The target is a protein-tyrosine-phosphatase from Halosegnis.

Target sequence: MDERAGLALTEIEPELFLGNVHAAKGGHGREFNHVLTVSESTQPLTTDHQPLQDNQTISYEQSEAAVELARERYREEGSLLIHCSAGLSRGVTVMATMLTAEGVYPSFEYAVAKIQQSQPEAYPNPALLEQAERYLGRNIEQSVVHHGR

Starting binder sequence: NNLSDEEAREAFLELKKEAINLIIELEARKGKEASKESQRRLKEIHDKFQKAKELGYSLNDLVKEMKELIEFVKSQ

All structures and outcomes here are computed rather than measured, so every effect on binding is a prediction.

## Trial 1: p.Gln50Arg

With p.Gln50Arg in place, the binder is predicted to fall far behind the starting design, which is the current lead. In binder helix 2, Gln50 rests against target Arg138 and hydrogen-bonds to the backbone of target Asn139. Arginine loses that bond and sets a positive charge beside Arg138, and both effects probably contribute.

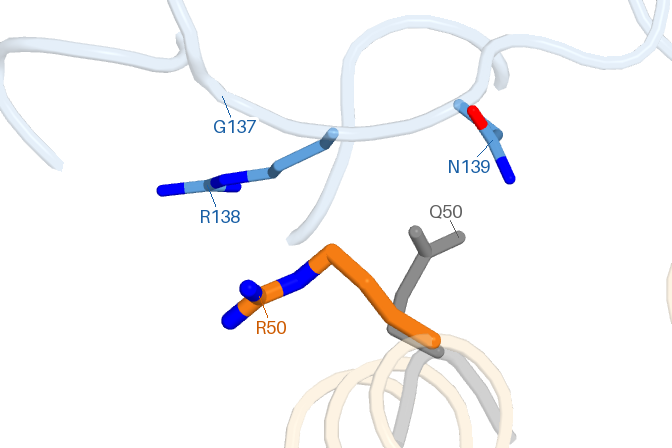
The p.Gln50Arg change near target Arg138 and Asn139, with the old side chain gray, the new one orange and target residues blue. In every panel, a dashed line is a polar contact in that particular model; only those that persist from model to model count as bonds in the text.

## Trial 2: p.Ile20Val

This trial models p.Ile20Val, which appears to impair binding severely. In binder helix 1, Ile20 lies against target Glu109 and Tyr110. Valine, one carbon smaller, retains only Tyr110, and binder Leu13 loses target Val144. The site seems to need the reach of isoleucine as well as its nonpolar character.

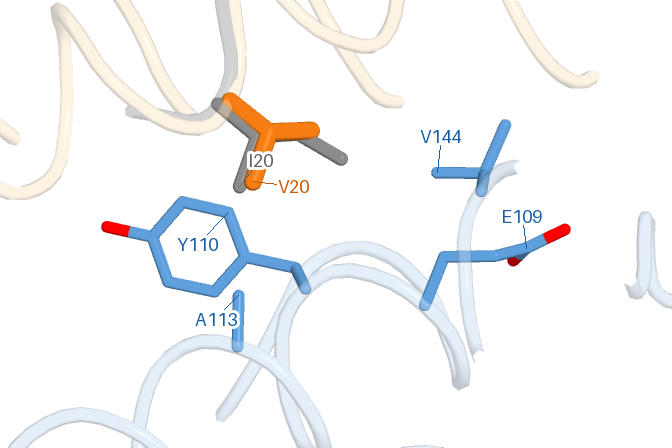
The p.Ile20Val change with target Glu109, Tyr110, Ala113 and Val144.

## Trial 3: p.Arg9Leu, p.Ile20Ala, p.Gln50Leu

The prediction for p.Arg9Leu, p.Ile20Ala and p.Gln50Leu together is much poorer binding. The binder docks differently: its Arg9 salt bridge to target Glu141 is gone, and Ala20 has no stable partner. Binder Leu9 now meets target Tyr110, Ala113 and Lys114, while Leu50 meets target Gln116, Pro120 and Arg149. No single change can be blamed.

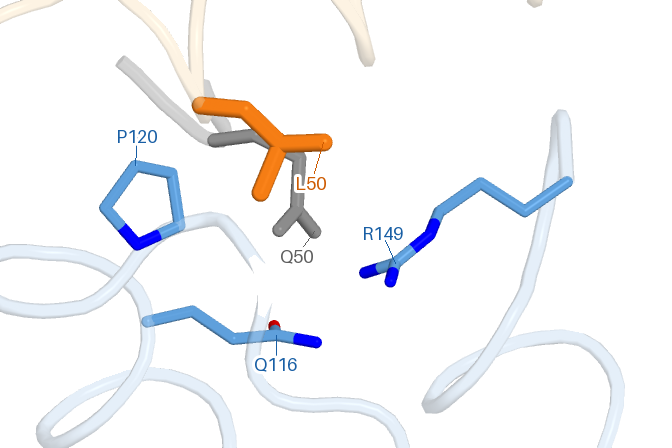
The p.Gln50Leu change with target Gln116, Pro120 and Arg149, the old binder overlaid on the new pose.

## Trial 4: p.Lys17Gln

If tested, p.Lys17Gln is expected to come out level with the current lead, and it is not retained. In helix 1, glutamine keeps the lysine's contact with target His147 but loses target Val144, and binder Glu27 now sits near the similarly charged target Glu13. A positive charge at binder position 17 seems dispensable.

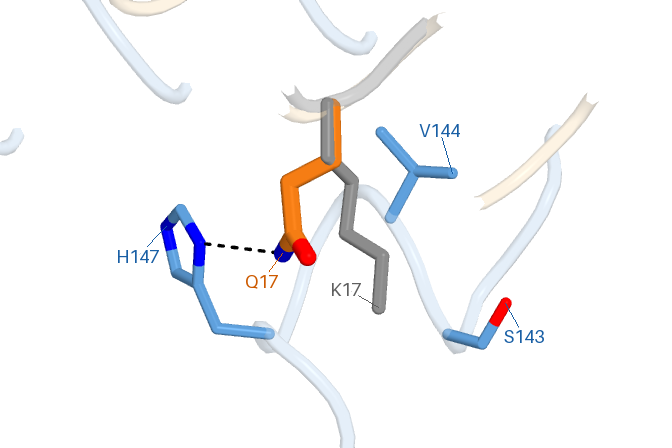
The p.Lys17Gln change with target Ser143, Val144 and His147.

## Trial 5: p.Lys43Phe

Carrying p.Lys43Phe, the binder is predicted to underperform the current lead. In helix 2, phenylalanine maintains contact with target Pro106 and replaces a like-charge approach to target Arg138 with packing. However, binder His46 leaves target Ser107, and the hydrogen bond from binder Gln50 moves along the target backbone from Asn139 to Gly137. These disturbances may outweigh the relief of repulsion.

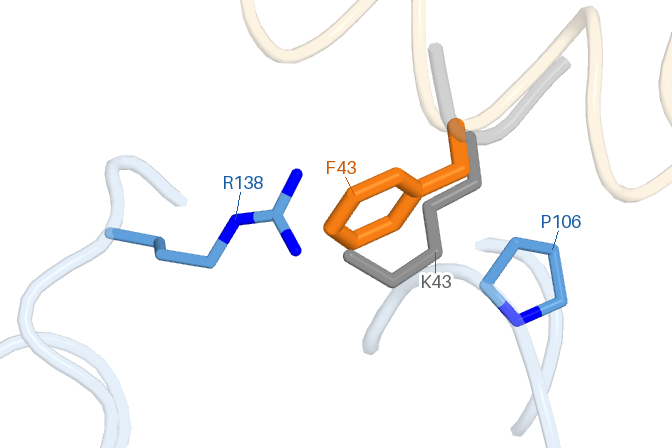
The p.Lys43Phe change with target Pro106 and Arg138.

## Trial 6: p.Lys17Met, p.Ile24Tyr, p.Phe49His

Modeled together, p.Lys17Met, p.Ile24Tyr and p.Phe49His appear to weaken binding greatly. The variant cannot be placed reliably, so its contacts are unknown. In the current lead, helix 1 residue Ile24 nestles among target Tyr110, Ala113, Lys114 and Gln117, whereas Phe49 only grazes target Glu141. Tyrosine may be too bulky for the Ile24 site, but its effect is not isolated.

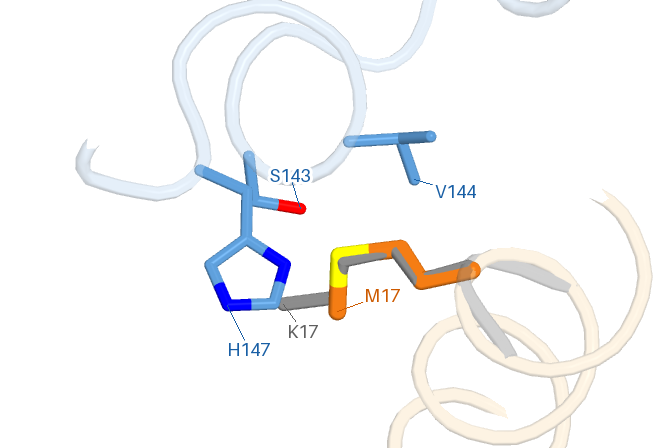
The p.Lys17Met change with target Ser143, Val144 and His147, the variant overlaid on the earlier pose.

## Trial 7: p.Lys17Pro, p.Ile24Leu, p.Gln39Leu

The computed result for p.Lys17Pro, p.Ile24Leu and p.Gln39Leu is poorer binding. The binder adopts another orientation, with Pro17 against target Tyr110, Ala113 and Lys114, and Leu24 against target Glu109. In helix 2, the hydrogen bond from Gln39 to target Tyr110 disappears. Proline tends to disrupt helices and may drive the rearrangement, although any of the changes could contribute.

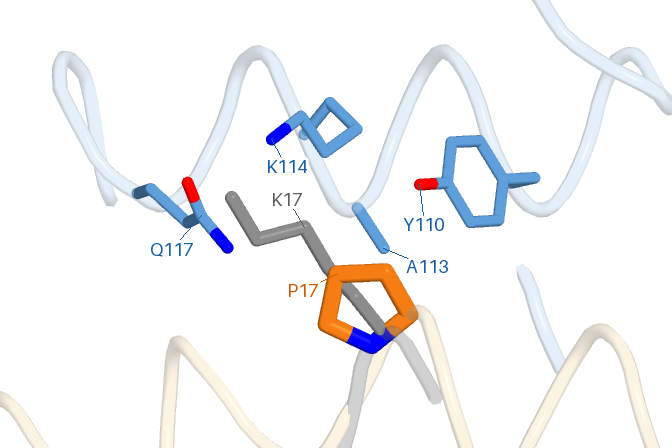
The p.Lys17Pro change with target Tyr110, Ala113 and Lys114, the old binder overlaid on the new pose.

## Trial 8: p.Ile24Asn

In a test, p.Ile24Asn is expected to finish far behind the current lead. No dependable binding arrangement emerges. Asparagine is polar and a weak helix former, and probably cannot replace the hydrophobic packing of isoleucine against target Tyr110, Ala113, Lys114 and Gln117.

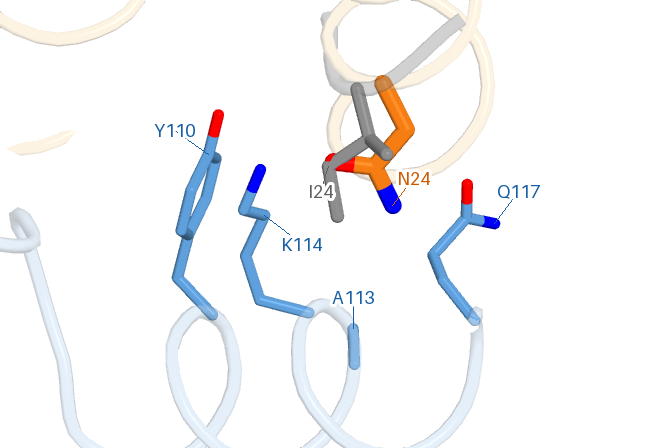
The p.Ile24Asn change with target Tyr110, Ala113, Lys114 and Gln117, the variant overlaid on the earlier pose.

## Trial 9: p.Lys17Ala, p.Ser35Ile, p.Lys36Leu

With p.Lys17Ala, p.Ser35Ile and p.Lys36Leu in place, the binder is predicted to outbind the current lead, and all three changes are carried forward. Binder Ala17 keeps target His147 but loses Val144. In binder helix 2, Ile35 newly brushes target Tyr110, while position 36 still has no consistent partner. These contacts do not explain the gain. Better helix stability is one possibility.

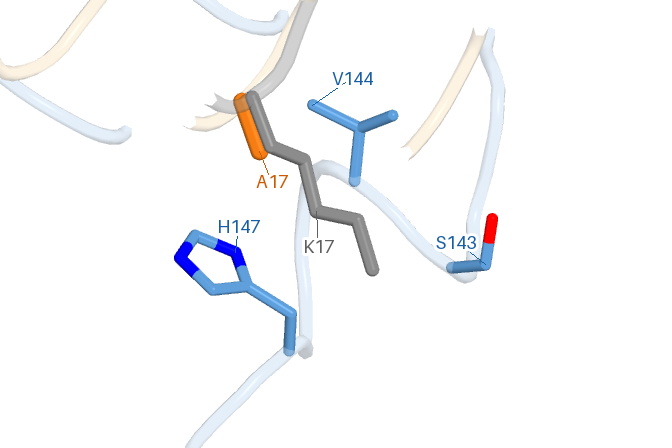
The p.Lys17Ala change with target Ser143, Val144 and His147.

## Trial 10: p.Gln50Arg

Modeled on the new lead, p.Gln50Arg again appears to impair binding severely. As in trial 1, the hydrogen bond to the target Asn139 backbone is lost and arginine lies beside target Arg138. Packing against Asn139 also disappears. The repeat suggests a local mismatch between arginine and this target loop.

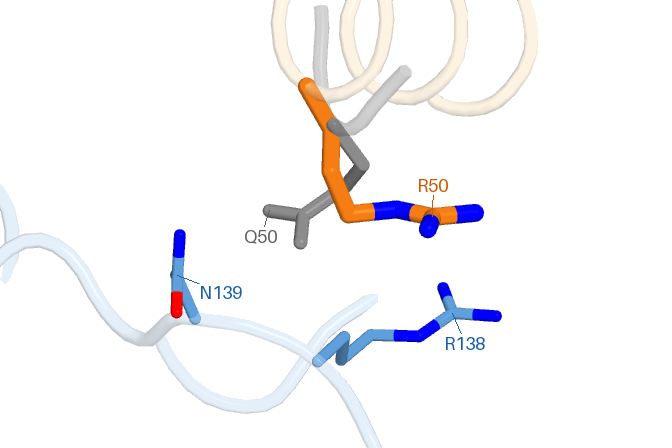
The p.Gln50Arg change with target Arg138 and Asn139.

## Trial 11: p.Leu13Val, p.Lys32Met, p.Gln39Met

For p.Leu13Val, p.Lys32Met and p.Gln39Met, the prediction is weaker binding. Binder Val13 no longer reaches target Val144, and Met32 forfeits a salt bridge to target Glu13. Binder Met39 lies against target Pro106 and Tyr110 without glutamine's hydrogen bond. Although binder Ala17 gains target Val144, binder Arg9 and His46 lose target Glu141 and Ser107, respectively. The cost may be spread over several losses.

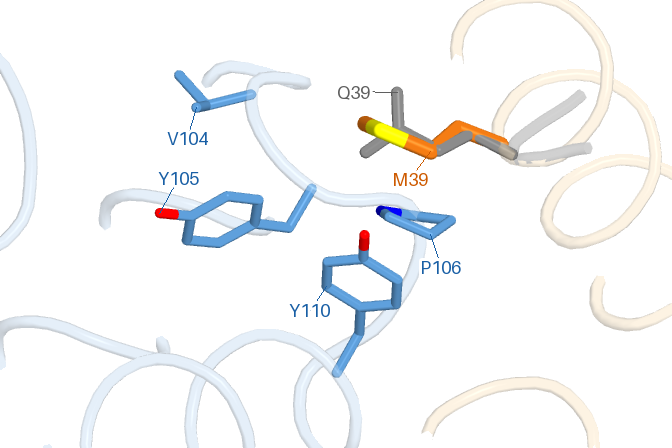
The p.Gln39Met change with target Pro106 and Tyr110.

## Trial 12: p.Asn21Val

If tested, p.Asn21Val is expected to trail the current lead by a wide margin. In binder helix 1, Asn21 makes only glancing contact with target Ala113. Valine engages target Lys114, the binder shifts, and its Ile24 loses target Gln117. The new contact may pull the helix out of a better fit.

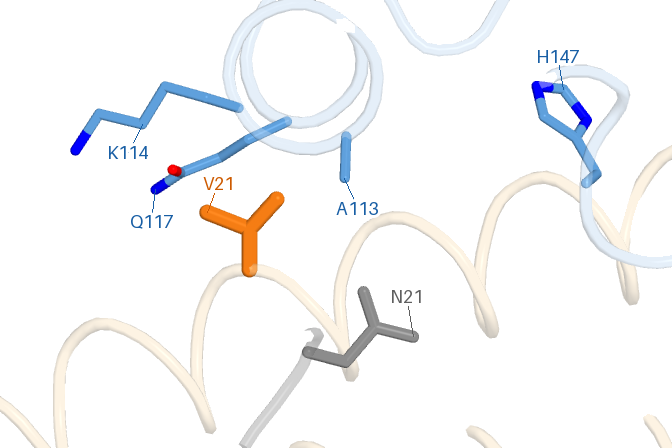
The p.Asn21Val change with target Ala113, Lys114 and Gln117.

## Trial 13: p.Ala17Gly, p.Asn21Leu, p.Ile23Met

With p.Ala17Gly, p.Asn21Leu and p.Ile23Met, predicted binding falls far below that of the current lead. Binder Gly17 gives up target His147 and only skims Val144, while binder Leu21 grazes target Gln117. Binder Met23 still meets target Tyr110, but binder Gln39 and Leu42 both lose that ring. A looser hold on Tyr110, perhaps with a helix weakened by glycine, could explain the decline.

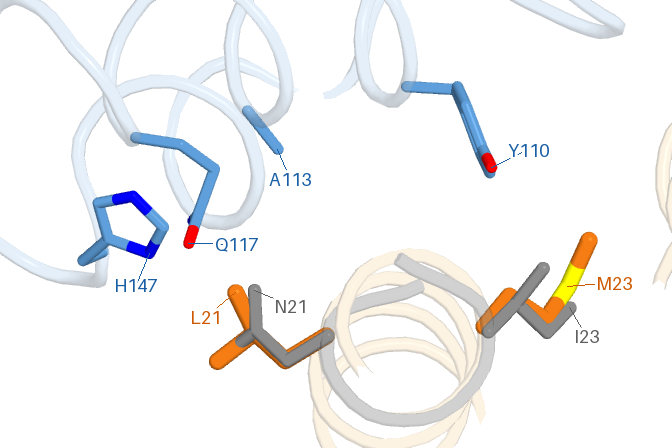
The p.Ile23Met and p.Asn21Leu changes with target Tyr110, Ala113, Gln117 and His147.

## Trial 14: p.Ala17Lys, p.Ile24Leu, p.Gln39Met

The computed outcome of p.Ala17Lys, p.Ile24Leu and p.Gln39Met is poorer binding. Binder Leu24 preserves the partners of isoleucine, while Lys17 trades target His147 for a faint contact with target Ser143. Binder Met39 again lacks the hydrogen bond to target Tyr110. That loss, shared with trial 11, is a plausible cause, though neither trial isolates it.

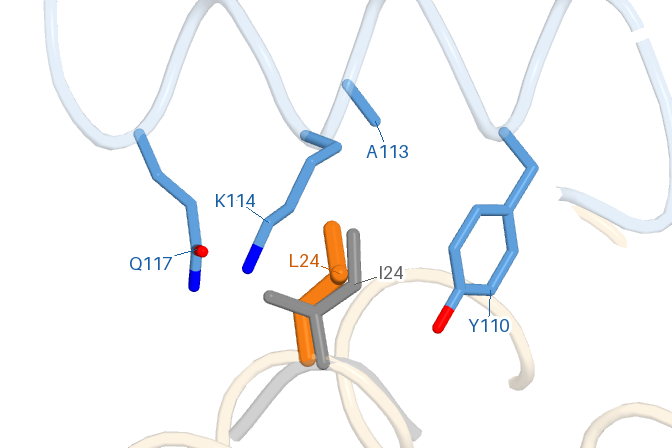
The p.Ile24Leu change with target Tyr110, Ala113, Lys114 and Gln117.

## Trial 15: p.Gln50Phe

A test of p.Gln50Phe is expected to place it behind the current lead. Phenylalanine still lies against target Arg138 and Asn139, but its ring cannot supply the backbone hydrogen bond. The penalty is smaller than with arginine, which suggests that losing the bond is costly and that positive charge adds to the cost.

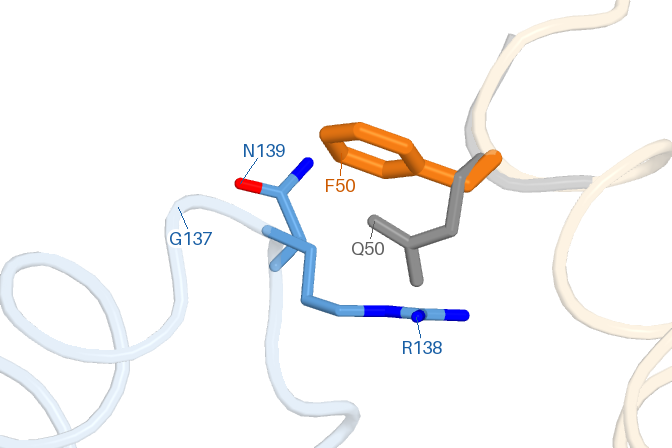
The p.Gln50Phe change with target Gly137, Arg138 and Asn139.

## Trial 16: p.Ile24Leu

With p.Ile24Leu alone, the binder is predicted to match the current lead, which keeps isoleucine. Leucine contacts the same target residues, Tyr110, Ala113, Lys114 and Gln117, so the site seems to accept either aliphatic shape. The declines in trials 7 and 14 therefore probably depend on the accompanying changes.

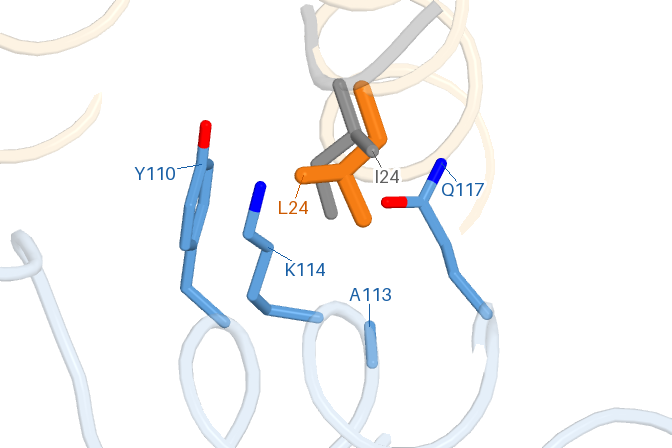
The p.Ile24Leu change among target Tyr110, Ala113, Lys114 and Gln117.

## Trial 17: p.Arg9Lys, p.Ala17Trp, p.Asp47Gln

This trial models p.Arg9Lys, p.Ala17Trp and p.Asp47Gln, which appear to leave binding about the same and are not retained. Binder Trp17 covers target Val144 and His147, and binder Glu14 gains a hydrogen bond to that histidine. Binder Lys9 loses the salt bridge to target Glu141. Target Arg138 loses both its light contact with binder position 47 and the nearby like charge of binder Lys43. Gains and losses may cancel.

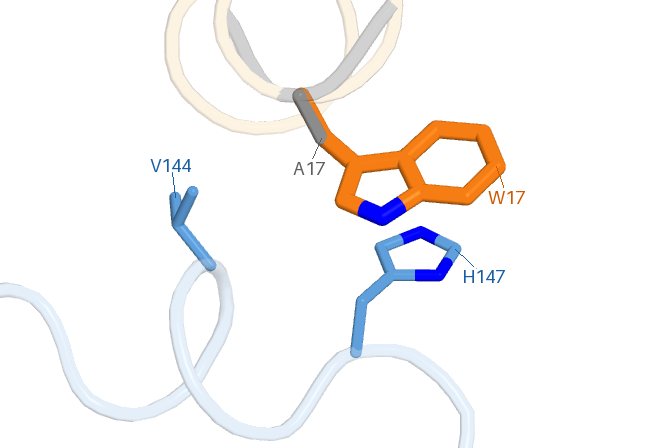
The p.Ala17Trp change with target Val144 and His147.

## Trial 18: p.Lys16Met

The prediction for p.Lys16Met is improved binding, and the change is carried forward. In binder helix 1, Lys16 forms a salt bridge with target Glu109. Methionine instead fits against both Glu109 and target Val144. Pairing charges requires partly stripping them of water, so a flexible nonpolar chain may gain more here than the salt bridge provides, even though binder His46 loses target Ser107.

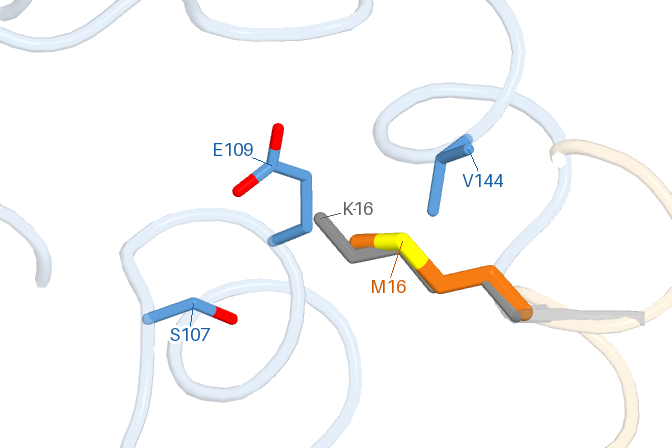
The p.Lys16Met change with target Ser107, Glu109 and Val144.

## Trial 19: p.Gln39Glu

If tested, p.Gln39Glu is expected to come out level with the current lead, so glutamine stays. Glutamate keeps the hydrogen bond and packing with target Tyr110 but loses target Pro106. Binder Met16 loses target Glu109, and binder Lys32 no longer approaches the like charge of target Lys114. The result suggests that the bond to Tyr110 matters more than a neutral side chain.

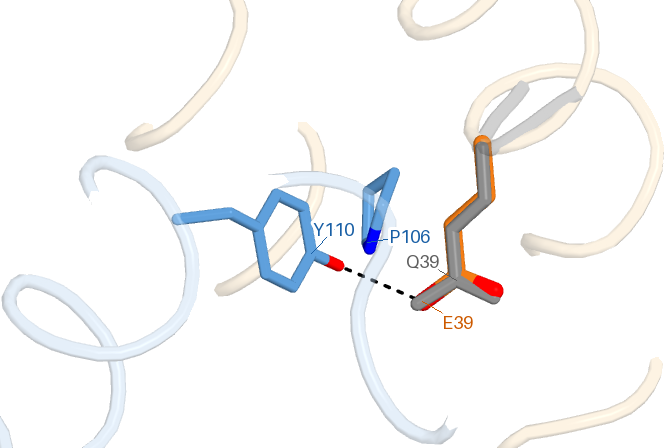
The p.Gln39Glu change with target Pro106 and Tyr110.

## Resulting design and target preferences

The best design is that of trial 18. It carries p.Lys16Met, p.Lys17Ala, p.Ser35Ile and p.Lys36Leu, has a confidently modeled interface, and is predicted to bind far better than the starting design.

Final binder sequence: NNLSDEEAREAFLELMAEAINLIIELEARKGKEAILESQRRLKEIHDKFQKAKELGYSLNDLVKEMKELIEFVKSQ

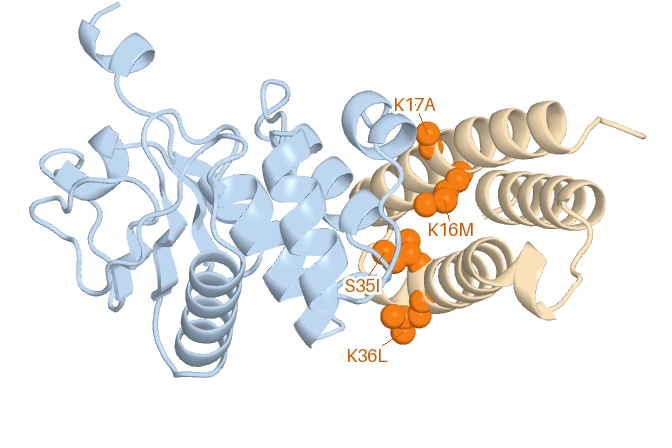
The whole final complex, with the target pale blue, the binder pale orange and side chains that differ from the start as orange spheres.

The predictions favor a binder that surrounds target Tyr110 with the aliphatic side chains of Ile20, Ile23, Ile24 and Leu42. Binder position 20 prefers isoleucine to valine, position 24 accepts isoleucine or leucine, and position 16 does better with methionine than lysine beside target Glu109 and Val144.

They also favor specific hydrogen bonds, from glutamine or glutamate at binder position 39 to target Tyr110, and from binder Gln50 to the target Asn139 backbone. Binder Arg9, Glu27, Lys32 and Asp47 form salt bridges with target Glu141, Lys114, Glu13 and Arg138, respectively, though none is tested alone. Binder position 17 appears comparatively permissive.

The single changes the predictions disfavor in the binder are arginine or phenylalanine at 50, asparagine at 24, valine at 20 or 21, and phenylalanine at 43. Proline or glycine at 17, tyrosine at 24 and nonpolar residues at 39 also look best avoided, although that evidence comes only from combined changes.